Interviewer: What is the target?

Designer: A sigma-70 family RNA polymerase sigma factor from Bacillus badius, possibly just one domain. Its site is mostly helical, with a tyrosine-rich patch flanked by acidic residues. All structures and binding effects here are model predictions, and experiments might show otherwise.

Interviewer: The target sequence is MERSRECELLVKLVLAGDQTAYGKIYEETVDDVYKTVHFLMDHKSDIDDVVQEIYLQAYGRLKTFDLNRNFRPWLIGIAVRQVCAYRRKRWTHLRIARKAKQYEALVEEDFSHRIVDKVSNRQLLISINQLSFKLRQVVILRYLHDYSQEEIADSLNIPIGTVKSRVNAALKKLRQSEMDVNIFFKKVGNIQ

The starting 82-residue minibinder is MDELIDELEEVVAKFAKGGNYRQAKRLAPAIKLLKKVEDSGEPRPKVSEIIEELKKNPNMTPREFSRILLQLMVAIIDFLKQ

How do they meet?

Designer: The binder's helix 4 lies along the tyrosine patch, while helix 2 faces the target's Asp48 and Asp49. Every mutation is in the binder, and each mutant is built on and compared with the running best.

Interviewer: Can I order Leu69 to Gln with Val74 to Arg without risking binding?

Designer: No, predicted binding drops sharply. In helix 4, Leu69 rested against target Gln52, and Val74 against target Gln19, Tyr22 and Tyr59. Polar replacements may spoil that fit, but the mutant can't be placed reliably.

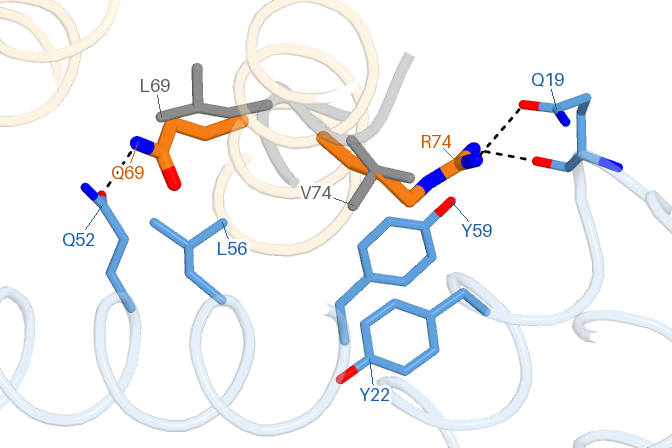
Val74 to Arg and Leu69 to Gln near target Tyr22, Gln52 and Tyr59, with old side chains gray, new ones orange and target residues blue. Only one of the repeated predictions is pictured each time, with dashes for its possible hydrogen bonds; some don't hold up in repeat predictions, and the text doesn't count them.

Interviewer: Might Arg26 to Ile with Leu70 to Ile bind more poorly?

Designer: Yes, much poorer binding is expected. In helix 2, position 26 largely lets go of target Asp48. Leu70 nestled among target Tyr22, Tyr26, Tyr55 and Leu56; isoleucine, branching closer to the backbone, misses Leu56. Binder Leu69 also leaves target Gln52.

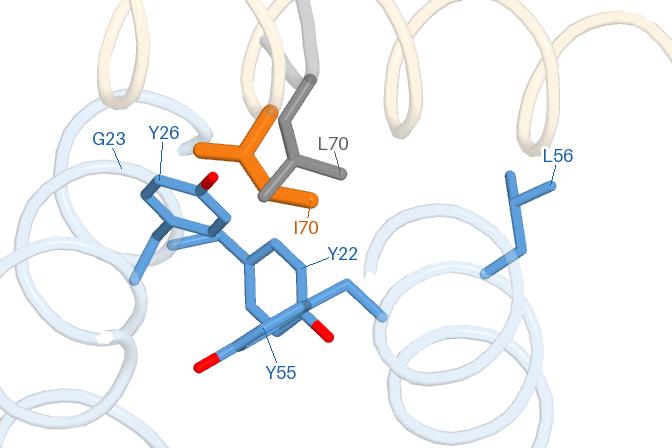
Leu70 to Ile among target Tyr22, Tyr26, Tyr55 and Leu56.

Interviewer: Would Met73 to Asn, Val74 to Arg and Ala75 to Val, all in helix 4, strengthen binding?

Designer: No, it's predicted to weaken. Asn73 still touches target Leu56, Arg74 hydrogen-bonds to target Gln19's backbone, and Val75 has no steady partner. However, binder Arg22 loses its salt bridge to target Asp48, and binder Asp78 its bond to Gln19, which may outweigh the gains.

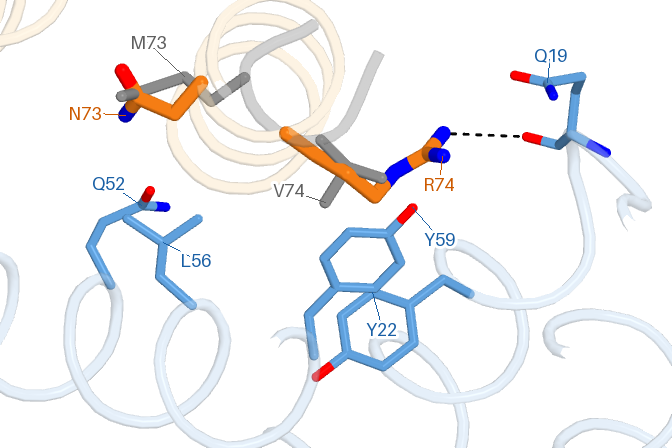
Val74 to Arg and Met73 to Asn near target Gln19, Leu56 and Tyr59.

Interviewer: What's the verdict on Arg22 to Asn with Leu70 to Phe?

Designer: Very unfavourable in the prediction, with no dependable binding arrangement. Asparagine lacks the charge that paired Arg22, in helix 2, with target Asp48 and Asp49, and phenylalanine may crowd the tyrosines. Either could be responsible.

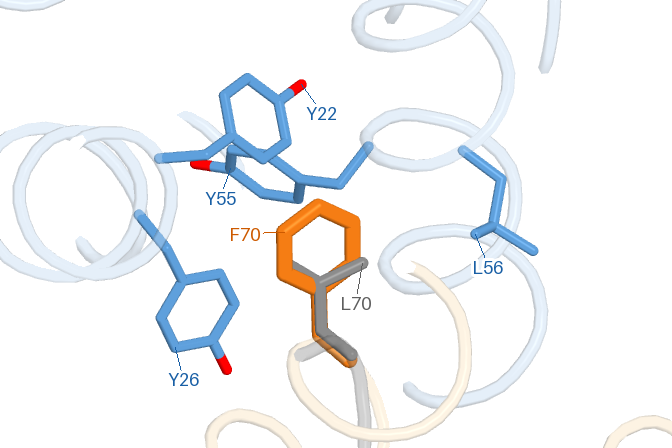
Leu70 to Phe beside target Tyr22, Tyr26, Tyr55 and Leu56.

Interviewer: Is Arg63 to Lys with Leu69 to Phe safe to order?

Designer: No, binding likely falls a long way. Phe69 still leans on target Gln52, but position 63, in helix 4, loses its salt bridge to target Asp31. Lysine keeps the charge, yet may lack the reach.

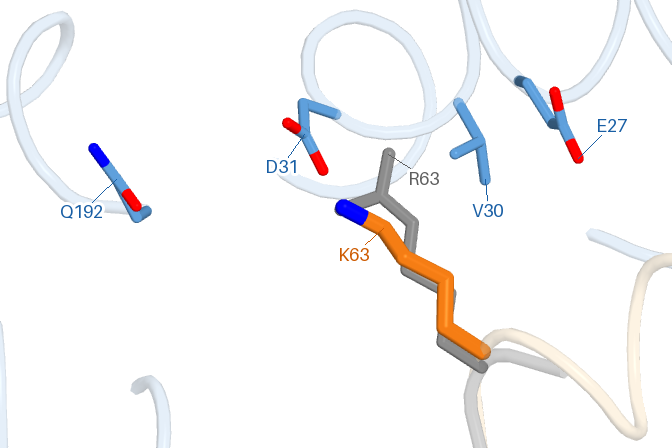
Arg63 to Lys near target Glu27, Val30 and Asp31.

Interviewer: Should I expect poorer binding from Arg22 to His, Arg26 to Lys and Ile77 to Arg?

Designer: Yes, poorer binding is predicted. Lys26 pairs with target Asp48, and Arg77, in helix 4, settles against target Leu56. But histidine, shorter and mostly neutral, gives up both of Arg22's salt bridges, plausibly the greater cost.

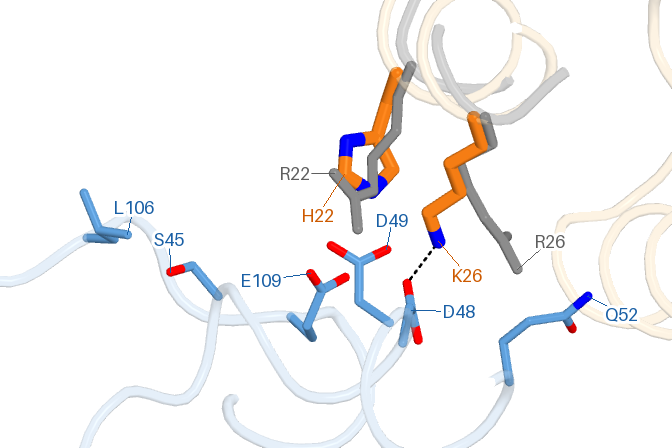
Arg22 to His and Arg26 to Lys near target Asp48 and Asp49.

Interviewer: If the binder carried Lys25 to Arg and Met73 to Lys, would binding get stronger?

Designer: Yes, it's expected to, and this becomes the running best. Lysine's hydrocarbon stem preserves methionine's contact with target Leu56, while its amine adds a hydrogen bond to target Gln52. Binder Ser66's backbone bonds to Gln52 too. Arg25, in helix 2, has no steady partner in this mutant, though a contribution can't be excluded.

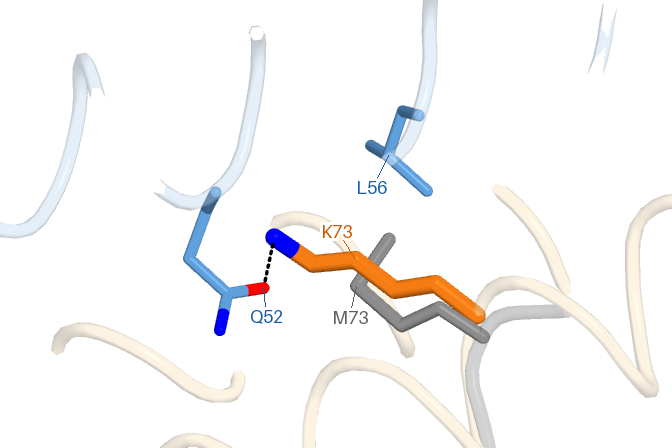
Met73 to Lys beside target Gln52 and Leu56.

Interviewer: Your verdict on Arg26 to Pro with Pro62 to His?

Designer: Unfavourable, with weaker predicted binding. In helix 4, His62 trades proline's contact with target Val107 for a hydrogen bond to target Asp48. Pro26 loses touch with Asp48 and, lacking a backbone amide hydrogen, may strain helix 2.

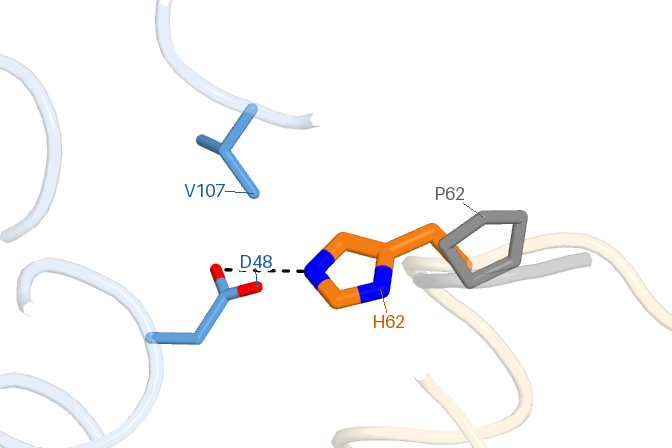
Pro62 to His near target Asp48 and Val107.

Interviewer: Can I order Arg26 to Gln, Ser66 to Gly and Gln71 to Met without losing binding?

Designer: Yes, binding should improve by the prediction, so all three carry forward. In helix 4, Gln71 only grazed target Gly23; flexible, nonpolar methionine lies against target Gln19, Tyr22 and Gly23. Gly66 keeps the backbone bond to target Gln52, while Gln26 just brushes the target, and binder Arg63 loses a salt bridge to target Glu27. The added packing may explain the gain, but no mutation is isolated.

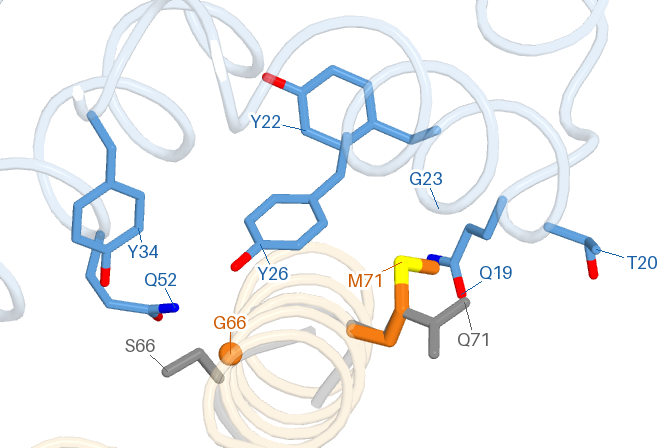
Gln71 to Met and Ser66 to Gly near target Gln19, Tyr22, Gly23 and Gln52.

Interviewer: Might Pro43 to Ala with Lys81 to Asn bind less well?

Designer: Yes, weaker binding is expected. Neither position, in a loop and helix 4 respectively, holds the target before or after, so the contacts don't explain it.

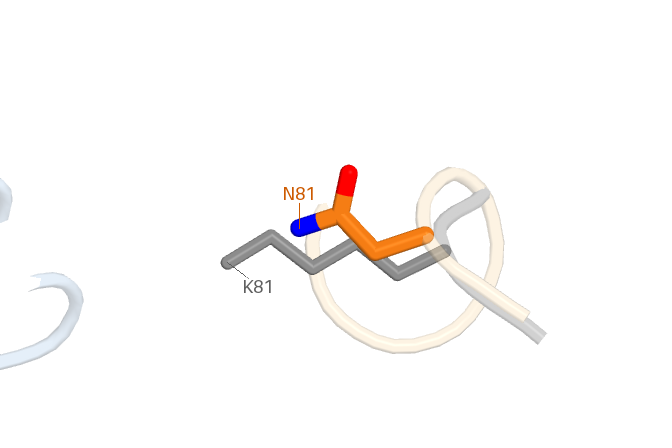
Lys81 to Asn, with no target residue close enough to draw.

Interviewer: Would Arg25 to Lys with Arg67 to Gln tighten binding?

Designer: No, it's predicted to weaken greatly. In the running best, Arg25 now pairs with target Asp49, and Arg67, in helix 4, with target Glu27. Both salt bridges vanish. Gln67's hydrogen bond to target Gly23's backbone seems a poor substitute.

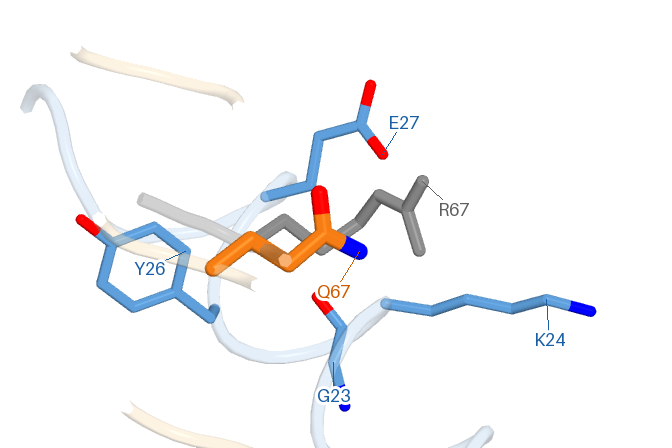
Arg67 to Gln near target Gly23, Tyr26 and Glu27.

Interviewer: What's the verdict on Gln26 to Arg with Lys73 to Tyr?

Designer: Unfavourable: modelled binding weakens. Arg26 gains a salt bridge to target Asp49 and a hydrogen bond to target Gln52. Tyr73 still touches target Leu56, but both it and binder Gly66 lose their bonds to Gln52, which may matter more.

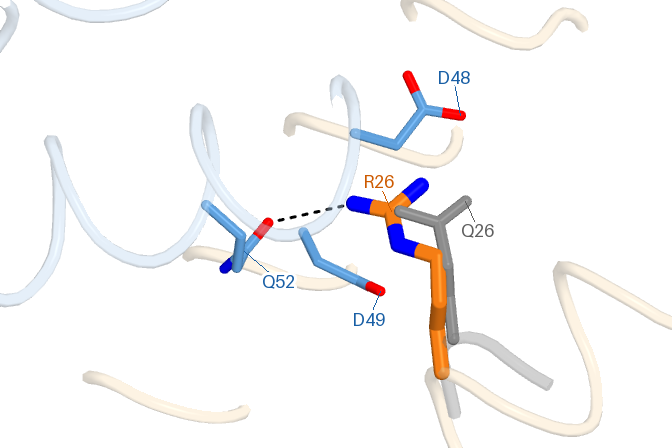
Gln26 to Arg near target Asp48, Asp49 and Gln52.

Interviewer: Could I safely order Gln26 to Tyr with Ile77 to Met?

Designer: No, expect much weaker binding. Neither makes more than glancing contact, the binder shifts, and its Arg25 loses target Asp49. The bulky ring may be what displaces it.

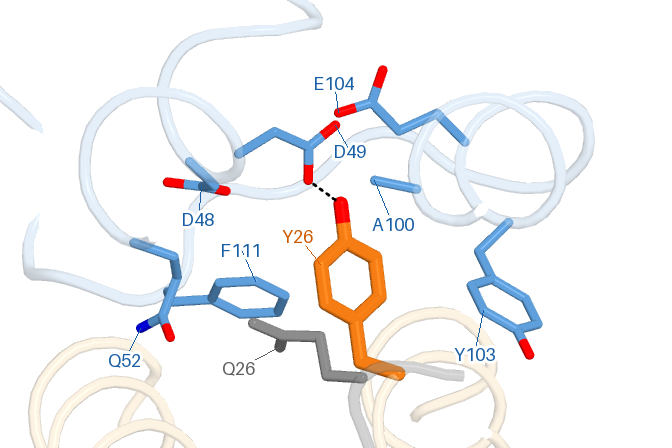
Gln26 to Tyr near target Asp49, Tyr103 and Glu104.

Interviewer: Might Pro62 to Arg with Ala75 to Val bind more poorly?

Designer: No, it's predicted to bind better, making it the running best. Pro62 had no steady partner by now, whereas arginine's long, positive side chain forms a salt bridge with target Asp48, the likely benefit. Val75, like alanine, merely skims target Gln19, and binder Val74 slips off that residue.

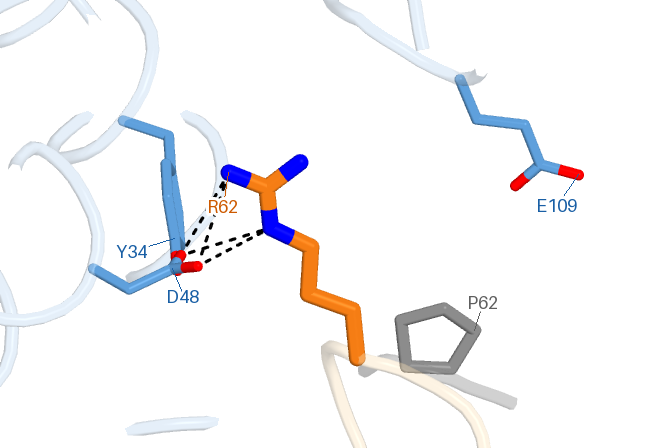
Pro62 to Arg near target Tyr34 and Asp48.

Interviewer: With Arg25 to His and Leu70 to Thr, would binding get stronger?

Designer: No, a large loss is predicted. His25 reduces the salt bridge with target Asp49 to a hydrogen bond. Small, polar Thr70 bonds to target Gln52 but abandons target Tyr55 and Leu56, probably leaving that patch underfilled. Binder Lys73 also loses its bond to Gln52.

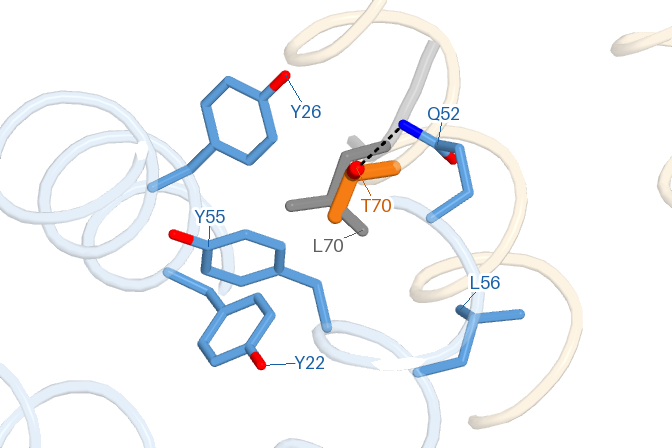
Leu70 to Thr among target Tyr22, Tyr26, Gln52, Tyr55 and Leu56.

Interviewer: And the verdict on Asn20 to His with Glu53 to Gln?

Designer: Neutral. Predicted binding is about the same, so the running best stands. These positions, in a loop and helix 3, stay clear of the target. Binder Arg25 gains a salt bridge to target Glu104, without evident benefit.

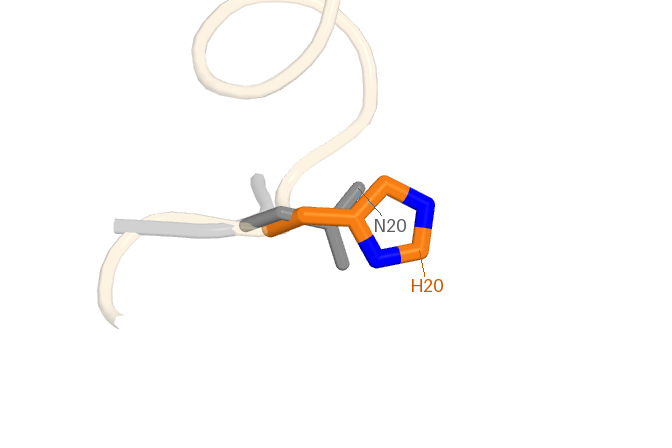
Asn20 to His, with no target residue near enough to show.

Interviewer: Can I order Arg25 to Leu, Arg63 to Tyr and Asp78 to Thr without worrying about binding?

Designer: No, binding likely drops. Leu25 loses target Asp49. Tyr63 lies against target Val30 and Tyr34 but holds target Asp31 by a hydrogen bond instead of a salt bridge. In helix 4, Thr78 keeps target Gln19 and loses target Tyr59. The extra packing apparently can't compensate.

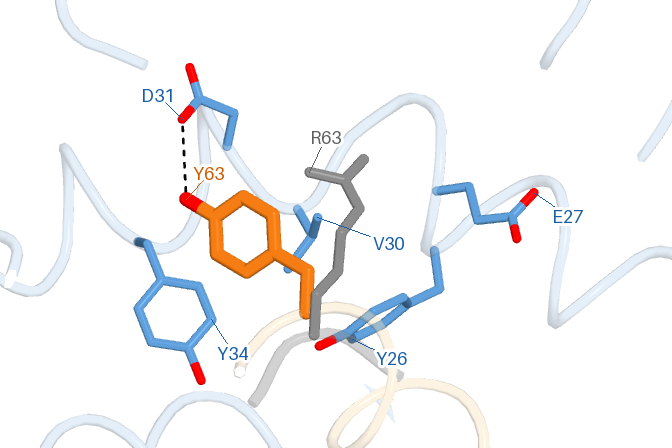
Arg63 to Tyr near target Val30, Asp31 and Tyr34.

Interviewer: Which design comes out best overall?

Designer: The one combining Lys25 to Arg, Arg26 to Gln, Pro62 to Arg, Ser66 to Gly, Gln71 to Met, Met73 to Lys and Ala75 to Val. It has a confidently modelled interface and far better predicted binding than the start. Its sequence is MDELIDELEEVVAKFAKGGNYRQARQLAPAIKLLKKVEDSGEPRPKVSEIIEELKKNPNMTRREFGRILLMLKVVIIDFLKQ

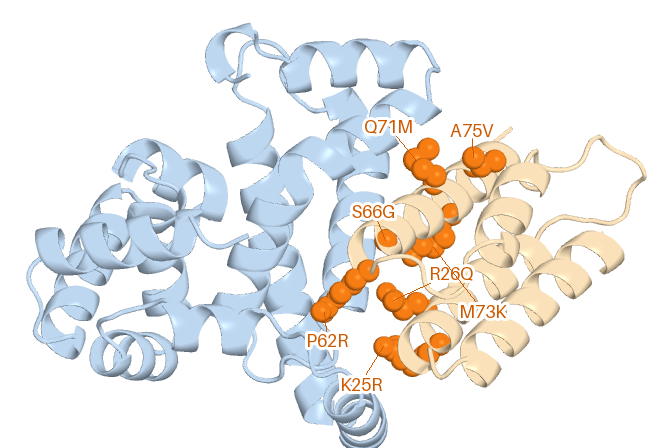
The final complex, with the target pale blue, the binder pale orange and side chains that differ from the start as orange spheres.

Interviewer: So what does this target want from a binder?

Designer: The predictions favor a nonpolar centre on helix 4: Leu70 among the target's tyrosines and Leu56, Met71 over target Tyr22 and Gly23, and Val74 against target Tyr59. Binder Leu69, Lys73 and the Gly66 backbone hold target Gln52, while binder Asp78 hydrogen-bonds to target Gln19 and Tyr59.

Around that centre, they favor arginines facing the target's acids: binder positions 22 and 62 for Asp48, 25 for Asp49, 63 for Asp31 and 67 for Glu27. Since the mutations came in groups, individual roles remain inferences. Still, the predictions argue against shortening or neutralizing those arginines, reshaping Leu70, putting arginine at 74, or placing proline or a bulky ring at 26.